# Reading a minibinder interface on a winged helix-turn-helix protein

A proline sat in a loop at one edge of this binding site, its rigid, nonpolar ring followed by a glycine with no side chain to cover the backbone. Beside them lay a strand and a largely polar helical face. The target was a DNA-binding winged helix-turn-helix protein from Burkholderiaceae, possibly a single domain of it, and the binder was a 67-residue helical miniprotein. Nothing here was measured in a laboratory: structures and effects on binding alike were predicted by computation.

Target sequence: MTVTERPANYGTSMIGLGRFQIDLEMRTLHQSGTLVPVGSRAFDILAVLVSAAGRLVTKDELLDSVWPKTVVEENNIQVHLSALRKILGEDRNLIVTIPGRGYQLRQRPVESRAPAVESRAF

Starting binder sequence: MSIKEIFKEKYKKNPKKFRKEFLKYMNGKSSLFRKMLAKLSKEEYNEILDFFNEMEDKVYDELLKQQ

Folding the sequences together gives this model.
């Protein structure tokens, strides 16, 4: 979020991943309330993984989602994945390459702004 | 000899060949590592998976510096 007005993040899911919060609508990454710079393609990769919610994402799925109608080499994924992992620092291991299959989040992303998921029964 | 030790030894012996075969394996291509790694138990696989992801970062950092 680069504007001073705070969007209704009560109605927009901020998605938690480790020490980070992700706003898929505004396409922003935050740590402790502070905007963290991230490249557009790196963010697109993160968004696909977050939207998959821990499901395995094949490299073809990722290429189609992030580079639609573009023939790119798979090392484009790894360039941006490497950059993303450096940004995540201690949380880098949450983005996992599954050899020969694809990529996934090690943990399901959660709504980061609510201490409790809106569970109606515990 | 553990899988991690085998990989470290191969990397030390021929880093360039190791990087090529390792990235082939990570990307699902034909690789010299495939048969050896296909026999891992679930527990062994989970343990080695972290190692592979650390190695992927290291290998890719090295390749980018060579550009």
């Amino acid at each position: 979020m680069t504007v001073t007005e705070r969007p209704a993040n009560y109605g927009t899911s901020m998605i938690g991943l480790g020490r980070f919060q992700i706003d898929l609508e505004m396409r922003t990454l935050h740590q402790s309330g502070t905007l963290v710079p991230v490249g557009s393609r790196a963010f697109d990769i993160l968004a696909v993984l977050v939207s998959a919610a821990g499901r395995l994402v094949t490299k073809d799925e990722l290429l189609d989602s992030v580079w639609p109608k573009t023939v790119v080499e798979e090392n484009n994924i790894q360039v941006h994945l490497s950059a993303l992992r450096k940004i995540l620092g201690e949380d880098r291991n949450l983005i996992v390459t599954i050899p020969g299959r694809g990529y996934q989040l090690r943990q399901r992303p959660v709504e980061s702004r609510a201490p409790a998921v809106e569970s109606r029964a515990f | 000899m553990s899988i991690k030790e085998i990989f470290k030894e191969k990397y030390k012996k021929n880093p360039k060949k190791f990087r090529k075969e390792f990235l082939k394996y990570m990307n699902g291509k034909s690789s010299l590592f495939r048969k050896m790694l296909a026999k891992l138990s679930k527990e062994e696989y989970n343990e080695i998976l972290d190692f592979f992801n650390e190695m992927e970062d290291k290998v890719y950092d090295e390749l980018l510096k060579q550009q």

Initially, the binder's helix 2 met the target's P99 and G100, while helix 4 ran across the strand around target T97 and the helix bearing Q78 and R85. Each mutant was built from, and compared with, the best design so far, called the reference. Mutations always refer to the binder.

## Y25->I, R34->F and E54->I

Y25, in helix 2, packed against target P99. R34 in helix 3 and E54 in helix 4 had no lasting target contacts.

Predicted affinity was higher, and this mutant became the reference. F34 settled against target P99 and G100, I25 only grazed them, and I54 made no stable contact. Binder N27 lost its hydrogen bond to target Q78. An aromatic ring plausibly suited the proline's nonpolar surface, although the three mutations shared the result.

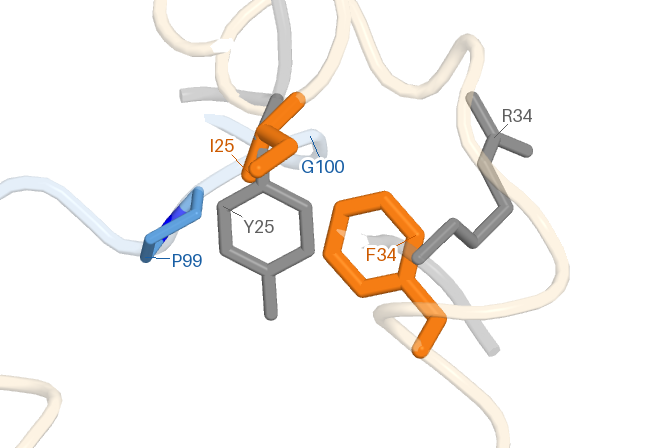
Y25->I and R34->F beside target P99 and G100, with old side chains gray, new ones orange and target residues blue. Throughout, dashed lines are the polar contacts of just the one model drawn; the discussion ignores those that don't recur across predictions.

## L49->H and L64->K

Both leucines belonged to helix 4. L49 rested on target V96, I98 and P99, while L64 brushed target V79.

The mutant was far inferior by the score, and its placement on the target was too uncertain to read contacts. Putting polar groups against nonpolar patches probably hurt, but neither mutation was tested alone.

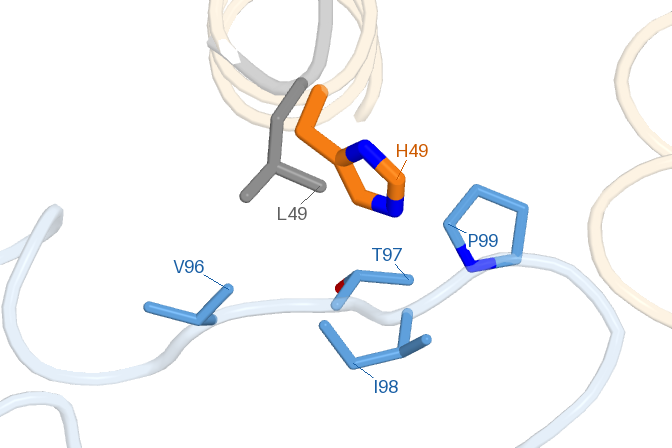
L49->H near target V96, T97, I98 and P99.

## Y60->G

Y60 projected from helix 4 onto target N75 and Q78.

With glycine, predicted affinity rose, and the mutation was carried forward. G60 only skimmed target Q78, V79 and S82, but binder L23 now reached target N75 and Q78, and binder N27 reached target K59. Binder L49 lost target V96, and binder D50 lost its salt bridge to target R106. Removing the bulky ring may have let helix 2 settle closer.

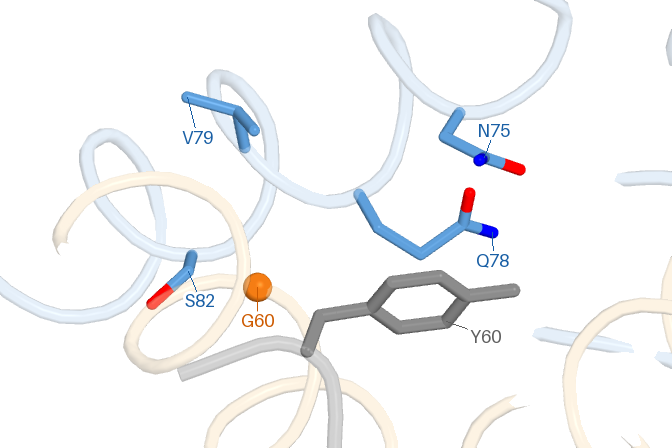
Y60->G facing target N75, Q78, V79 and S82.

## K29->S, K42->D and G60->Y

Loop residue K29 lay at the fringe of target E74, and K42 in helix 4 had no steady partner. G60 lightly touched target Q78, V79 and S82.

Predicted affinity fell sharply. Y60 packed on target Q78, while S29 and D42 made no stable contacts. The packing gained by binder L23 and N27 disappeared. This reversal fitted the idea of an obstructing tyrosine, though the other mutations may have contributed.

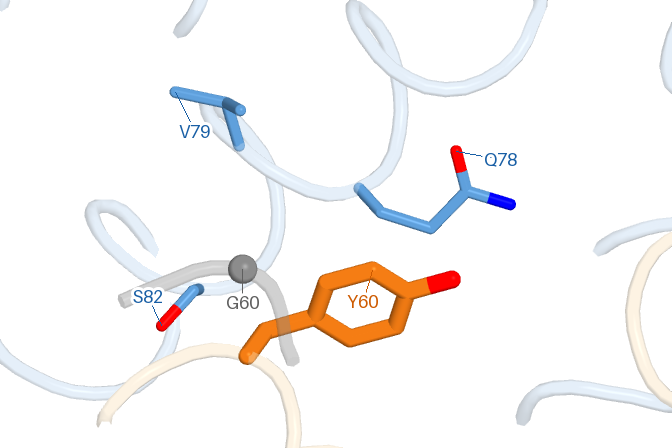
G60->Y near target Q78, V79 and S82.

## L37->M

L37, in helix 3, had no persistent contact with the target.

The score was essentially unchanged, so leucine stayed. M37 also lay outside the interface, where exchanging similar hydrophobic side chains presumably mattered little.

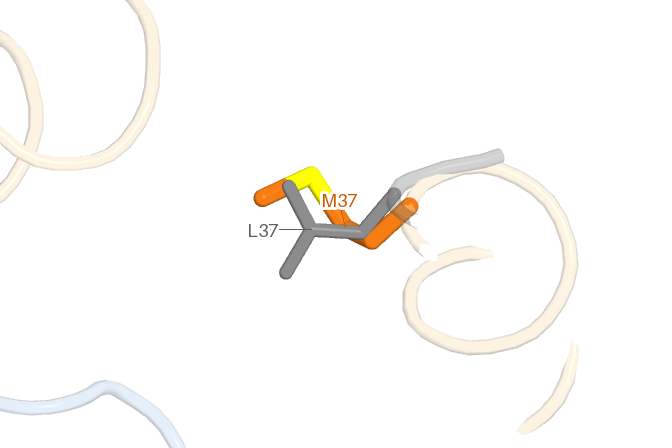
L37->M, with no target residue close enough to be drawn.

## F34->G

The F34 ring on helix 3 covered target P99 and G100.

This mutant was much inferior to the reference by the score. G34 no longer held any target contact. The single mutation supported a role for the ring's packing, although glycine could also have loosened the helix.

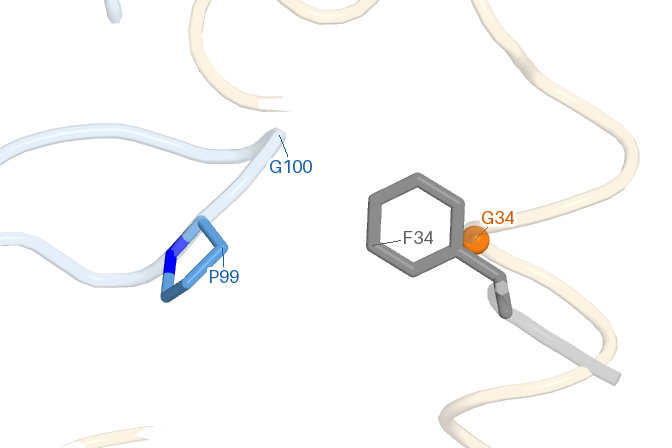
F34->G beside target P99 and G100.

## E56->T

From helix 4, E56 formed a salt bridge with target R85, hydrogen-bonded to target Q78, T97 and Y103, and packed against target Q78, L81 and T97.

A large drop in predicted affinity followed, with no reliable model of the complex. Short, neutral threonine probably could neither reach across this polar pocket nor balance the arginine's charge.

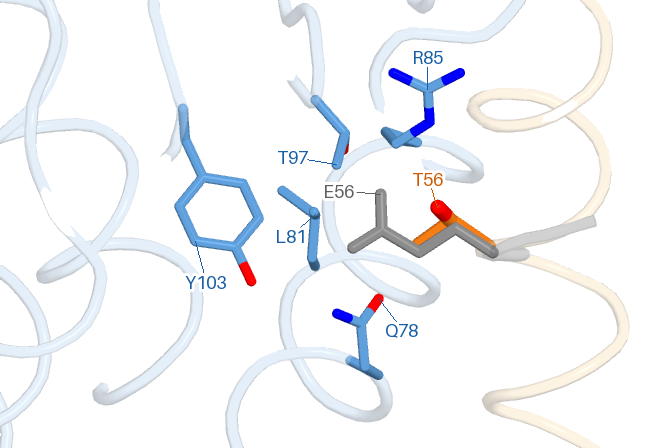
E56->T among target Q78, L81, R85, T97 and Y103.

## M26->H, F34->S and E56->Q

M26, in helix 2, packed on target T97 and P99 and shared a backbone hydrogen bond with target G100. F34 covered the same loop, and E56 paired with target R85 in the polar pocket.

By the score, the combination was far inferior, and the binding arrangement remained uncertain. It replaced hydrophobic side chains and removed a charge together, so it could not show whether glutamine alone would serve at position 56.

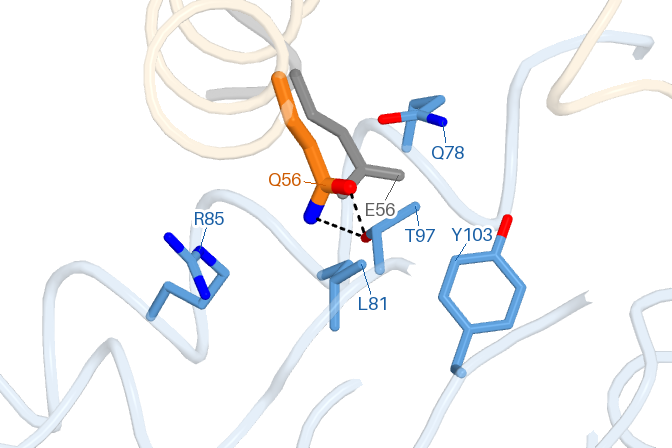
E56->Q among target Q78, L81, R85, T97 and Y103.

## M26->N

Here only M26 changed, the residue that lay against target T97 and P99 and bonded through its backbone to target G100.

Predicted affinity was much lower. N26 kept the backbone bond but lost the packing. Binder L23 and N27 also lost their packing on target Q78 and K59, respectively, while binder L49 regained target V96. Methionine's long nonpolar side chain evidently supplied something that the backbone bond could not.

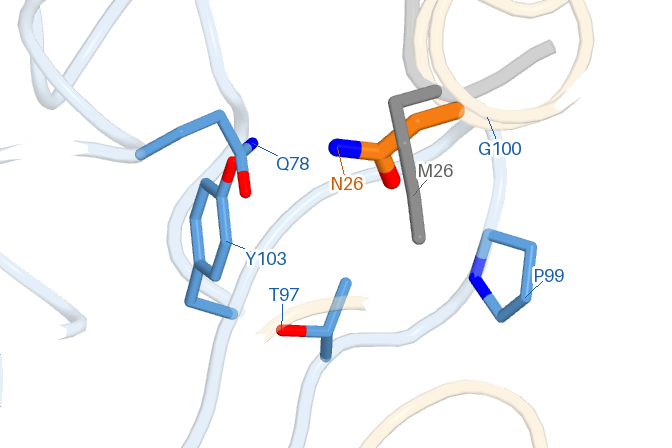
M26->N near target Q78, T97, P99, G100 and Y103.

## G28->E and F52->E

G28, in the loop after helix 2, just touched target G100. F52, in helix 4, leaned on target P99.

The pair proved greatly inferior by the score and gave no trustworthy binding geometry. A carboxylate beside proline could be costly to bury, and a side chain at position 28 could crowd the loop; these explanations were not separated.

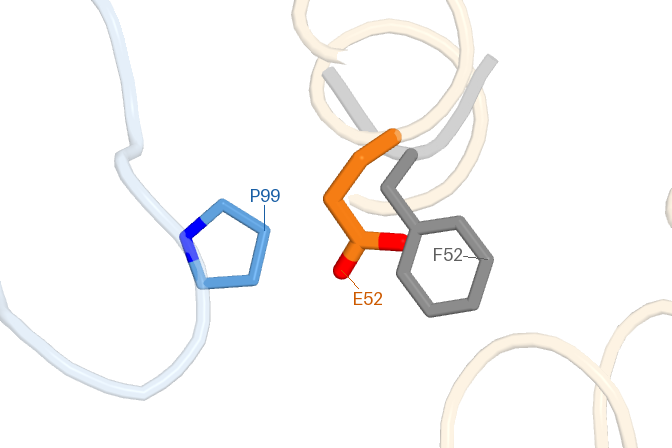
F52->E beside target P99.

## G28->H

This mutation altered only the loop glycine at the edge of target G100.

Predicted affinity dropped steeply. H28 packed on target G100 and hydrogen-bonded to its backbone, but binder M26 lost its own backbone bond there. Glycine probably permitted a close fit between the loops, and the new contacts did not repay disturbing it.

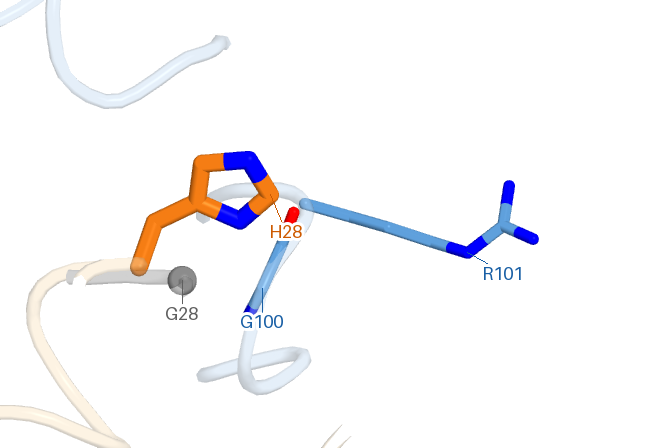
G28->H next to target G100 and R101.

## N27->D and Q66->E

N27, in helix 2, packed against target K59 and E74 and hydrogen-bonded to E74. Q66, late in helix 4, had no regular partner.

The mutant was superior by the score and became the reference. D27 formed a salt bridge with target K59, despite sitting near the like charge of target E74. E66 made no lasting contact, and binder L23 lost its packing on target Q78. The salt bridge was the likeliest benefit, though it was not isolated from Q66->E.

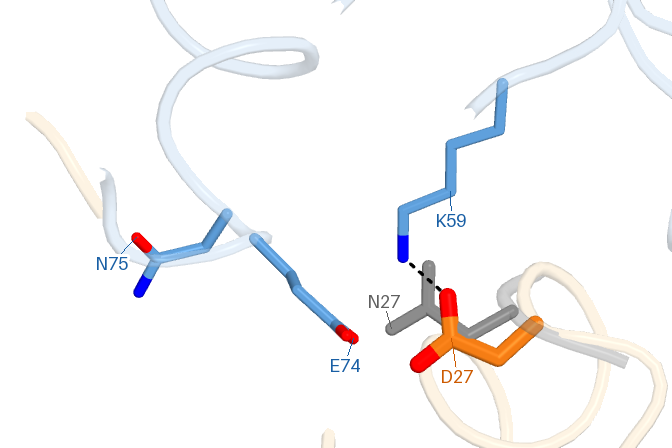
N27->D near target K59, E74 and N75.

## D27->E, F34->S and D61->S

D27 paired with target K59, close to target E74, and F34 covered target P99 and G100. D61, in helix 4, hydrogen-bonded to target S82 and formed a salt bridge with target K86.

Predicted affinity ended up far below the reference. E27 still paired with K59, and S61 kept the S82 bond but not the K86 bridge. S34 lost touch with the target, and binder M26 lost its backbone bond to target G100. Given F34->G, losing the ring probably explained at least part of the decline.

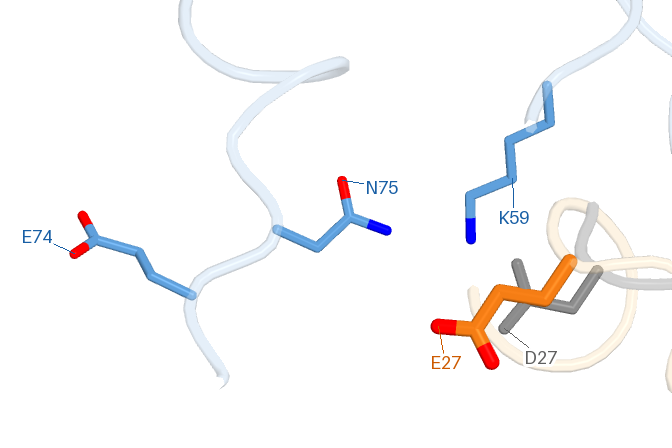
D27->E near target K59, E74 and N75.

## F52->I

F52 presented its ring from helix 4 to target P99.

Predicted affinity was about level, and phenylalanine was retained. I52 still packed on P99. Binder L23 regained target Q78, while binder I25 lost a backbone hydrogen bond to target G100. Nonpolar bulk seemed sufficient here, even without an aromatic ring.

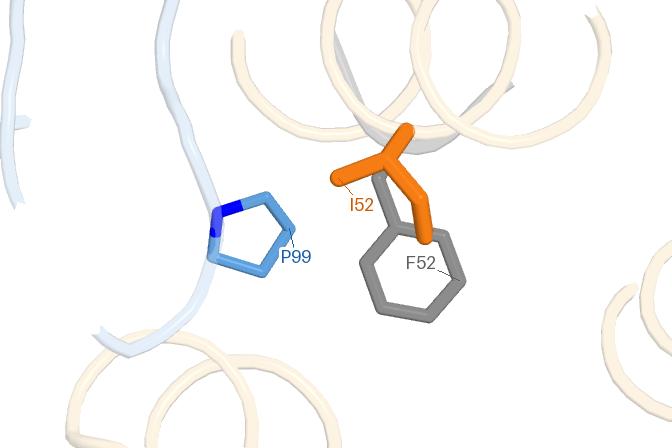
F52->I against target P99.

## F34->Y

This mutation added a hydroxyl to the ring lying on target P99 and G100.

The mutant was inferior by the score. Y34 packed on G100 and hydrogen-bonded to its backbone, but left P99, which binder F33 now touched. Accommodating the hydroxyl may have shifted the ring off the proline, a poor trade despite added packing elsewhere.

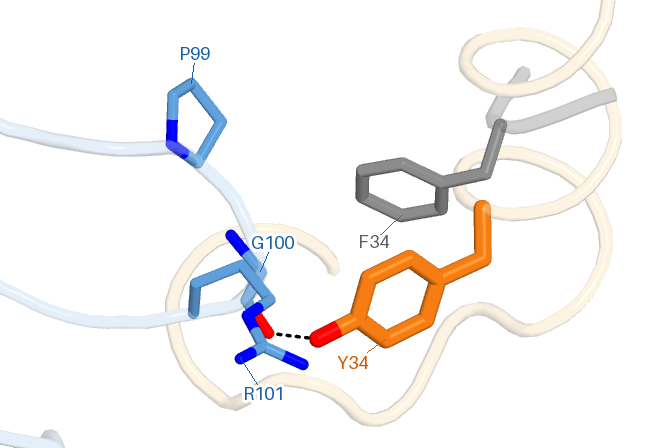
F34->Y beside target P99, G100 and R101.

## N53->S

N53, in helix 4, hydrogen-bonded to target R85 and the backbone of target T97, and also packed against T97.

Serine gave a lower predicted affinity. It kept the R85 bond but lost T97, although binder E56 gained contact with target Y103. Asparagine's longer amide apparently linked the target's helix and strand in a way that serine could not.

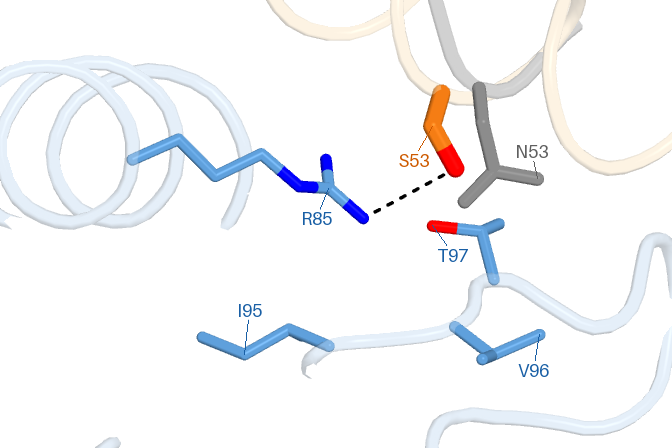
N53->S near target R85, I95, V96 and T97.

## F34->V, N53->A and D57->H

F34 covered target P99 and G100, and N53 linked target R85 and T97. D57, in helix 4, packed and formed a salt bridge with R85, while its backbone bonded to target S82.

The score placed this mutant as far inferior. V34 lost the loop, and A53 scarcely reached R85. H57 added contacts with target S82 and K86 but gave up R85. Earlier single mutants made losses at positions 34 and 53 plausible causes, leaving the effect of histidine unresolved.

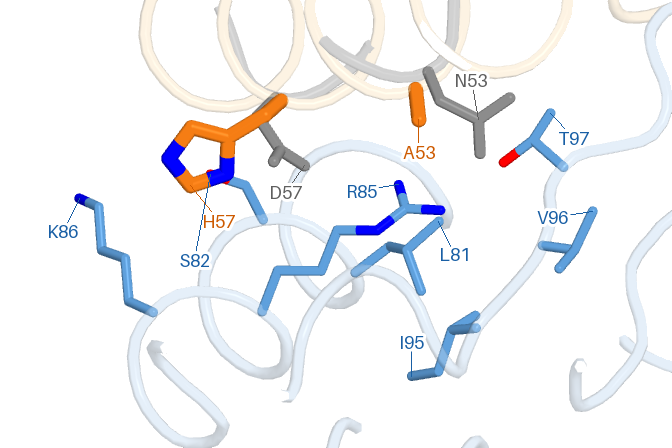
D57->H and N53->A near target S82, R85, K86 and T97.

## F52->W and L63->T

Within helix 4, F52 packed on target P99 and L63 on target N75.

Predicted affinity was comparable, and the reference stood. W52 kept P99 and added target T97, while T63 kept N75 and added target V79. Binder F22, M26 and F33 also gained packing, whereas binder N53 lost its packing on T97. The contacts did not explain why this broader footprint brought no gain.

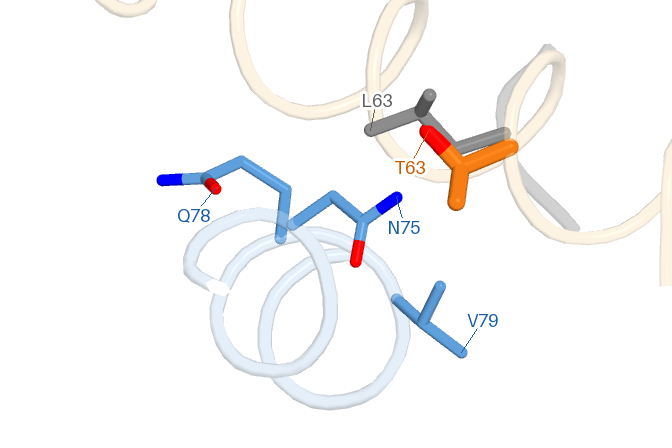
L63->T near target N75, Q78 and V79.

## The resulting design and the target's preferences

The best design carried Y25->I, N27->D, R34->F, E54->I, Y60->G and Q66->E. Its predicted affinity was far higher than that of the start, and its interface was modelled with confidence.

Final binder sequence: MSIKEIFKEKYKKNPKKFRKEFLKIMDGKSSLFFKMLAKLSKEEYNEILDFFNIMEDKVGDELLKEQ

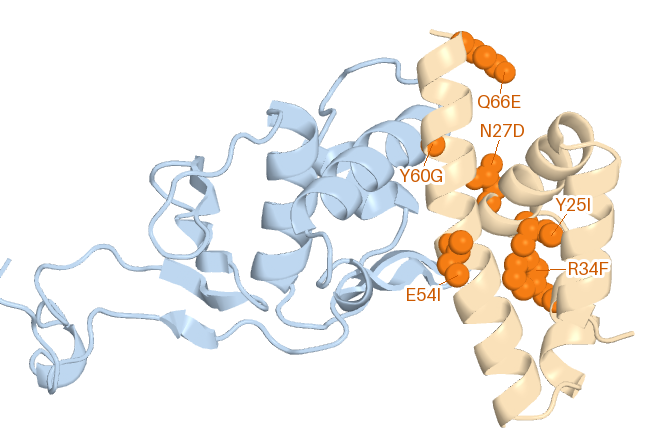
The final complex, with the target pale blue, the binder pale orange and side chains that differ from the start shown as orange spheres.

The predictions favored a nonpolar cover around target P99, supplied by binder M26, F34, L49 and F52. Phenylalanine was the preferred residue tried at position 34, whereas position 52 accepted isoleucine and, alongside L63->T, tryptophan. Binder I25 and M26 held target G100 through backbone hydrogen bonds, with glycine favored at nearby position 28.

On the polar face, the predictions favored the long, acidic E56 and the amide of N53, both linking target R85 and T97. Binder acids D27, D57 and D61 complemented target K59, R85 and K86, respectively, although their individual contributions were not isolated. Glycine was preferred over tyrosine at binder position 60.

The predictions argued against small or polar replacements around the proline, shorter side chains at binder positions 53 and 56, and bulk at positions 28 and 60. They also gave no support to adding a hydrogen bond at the expense of established packing or backbone pairing.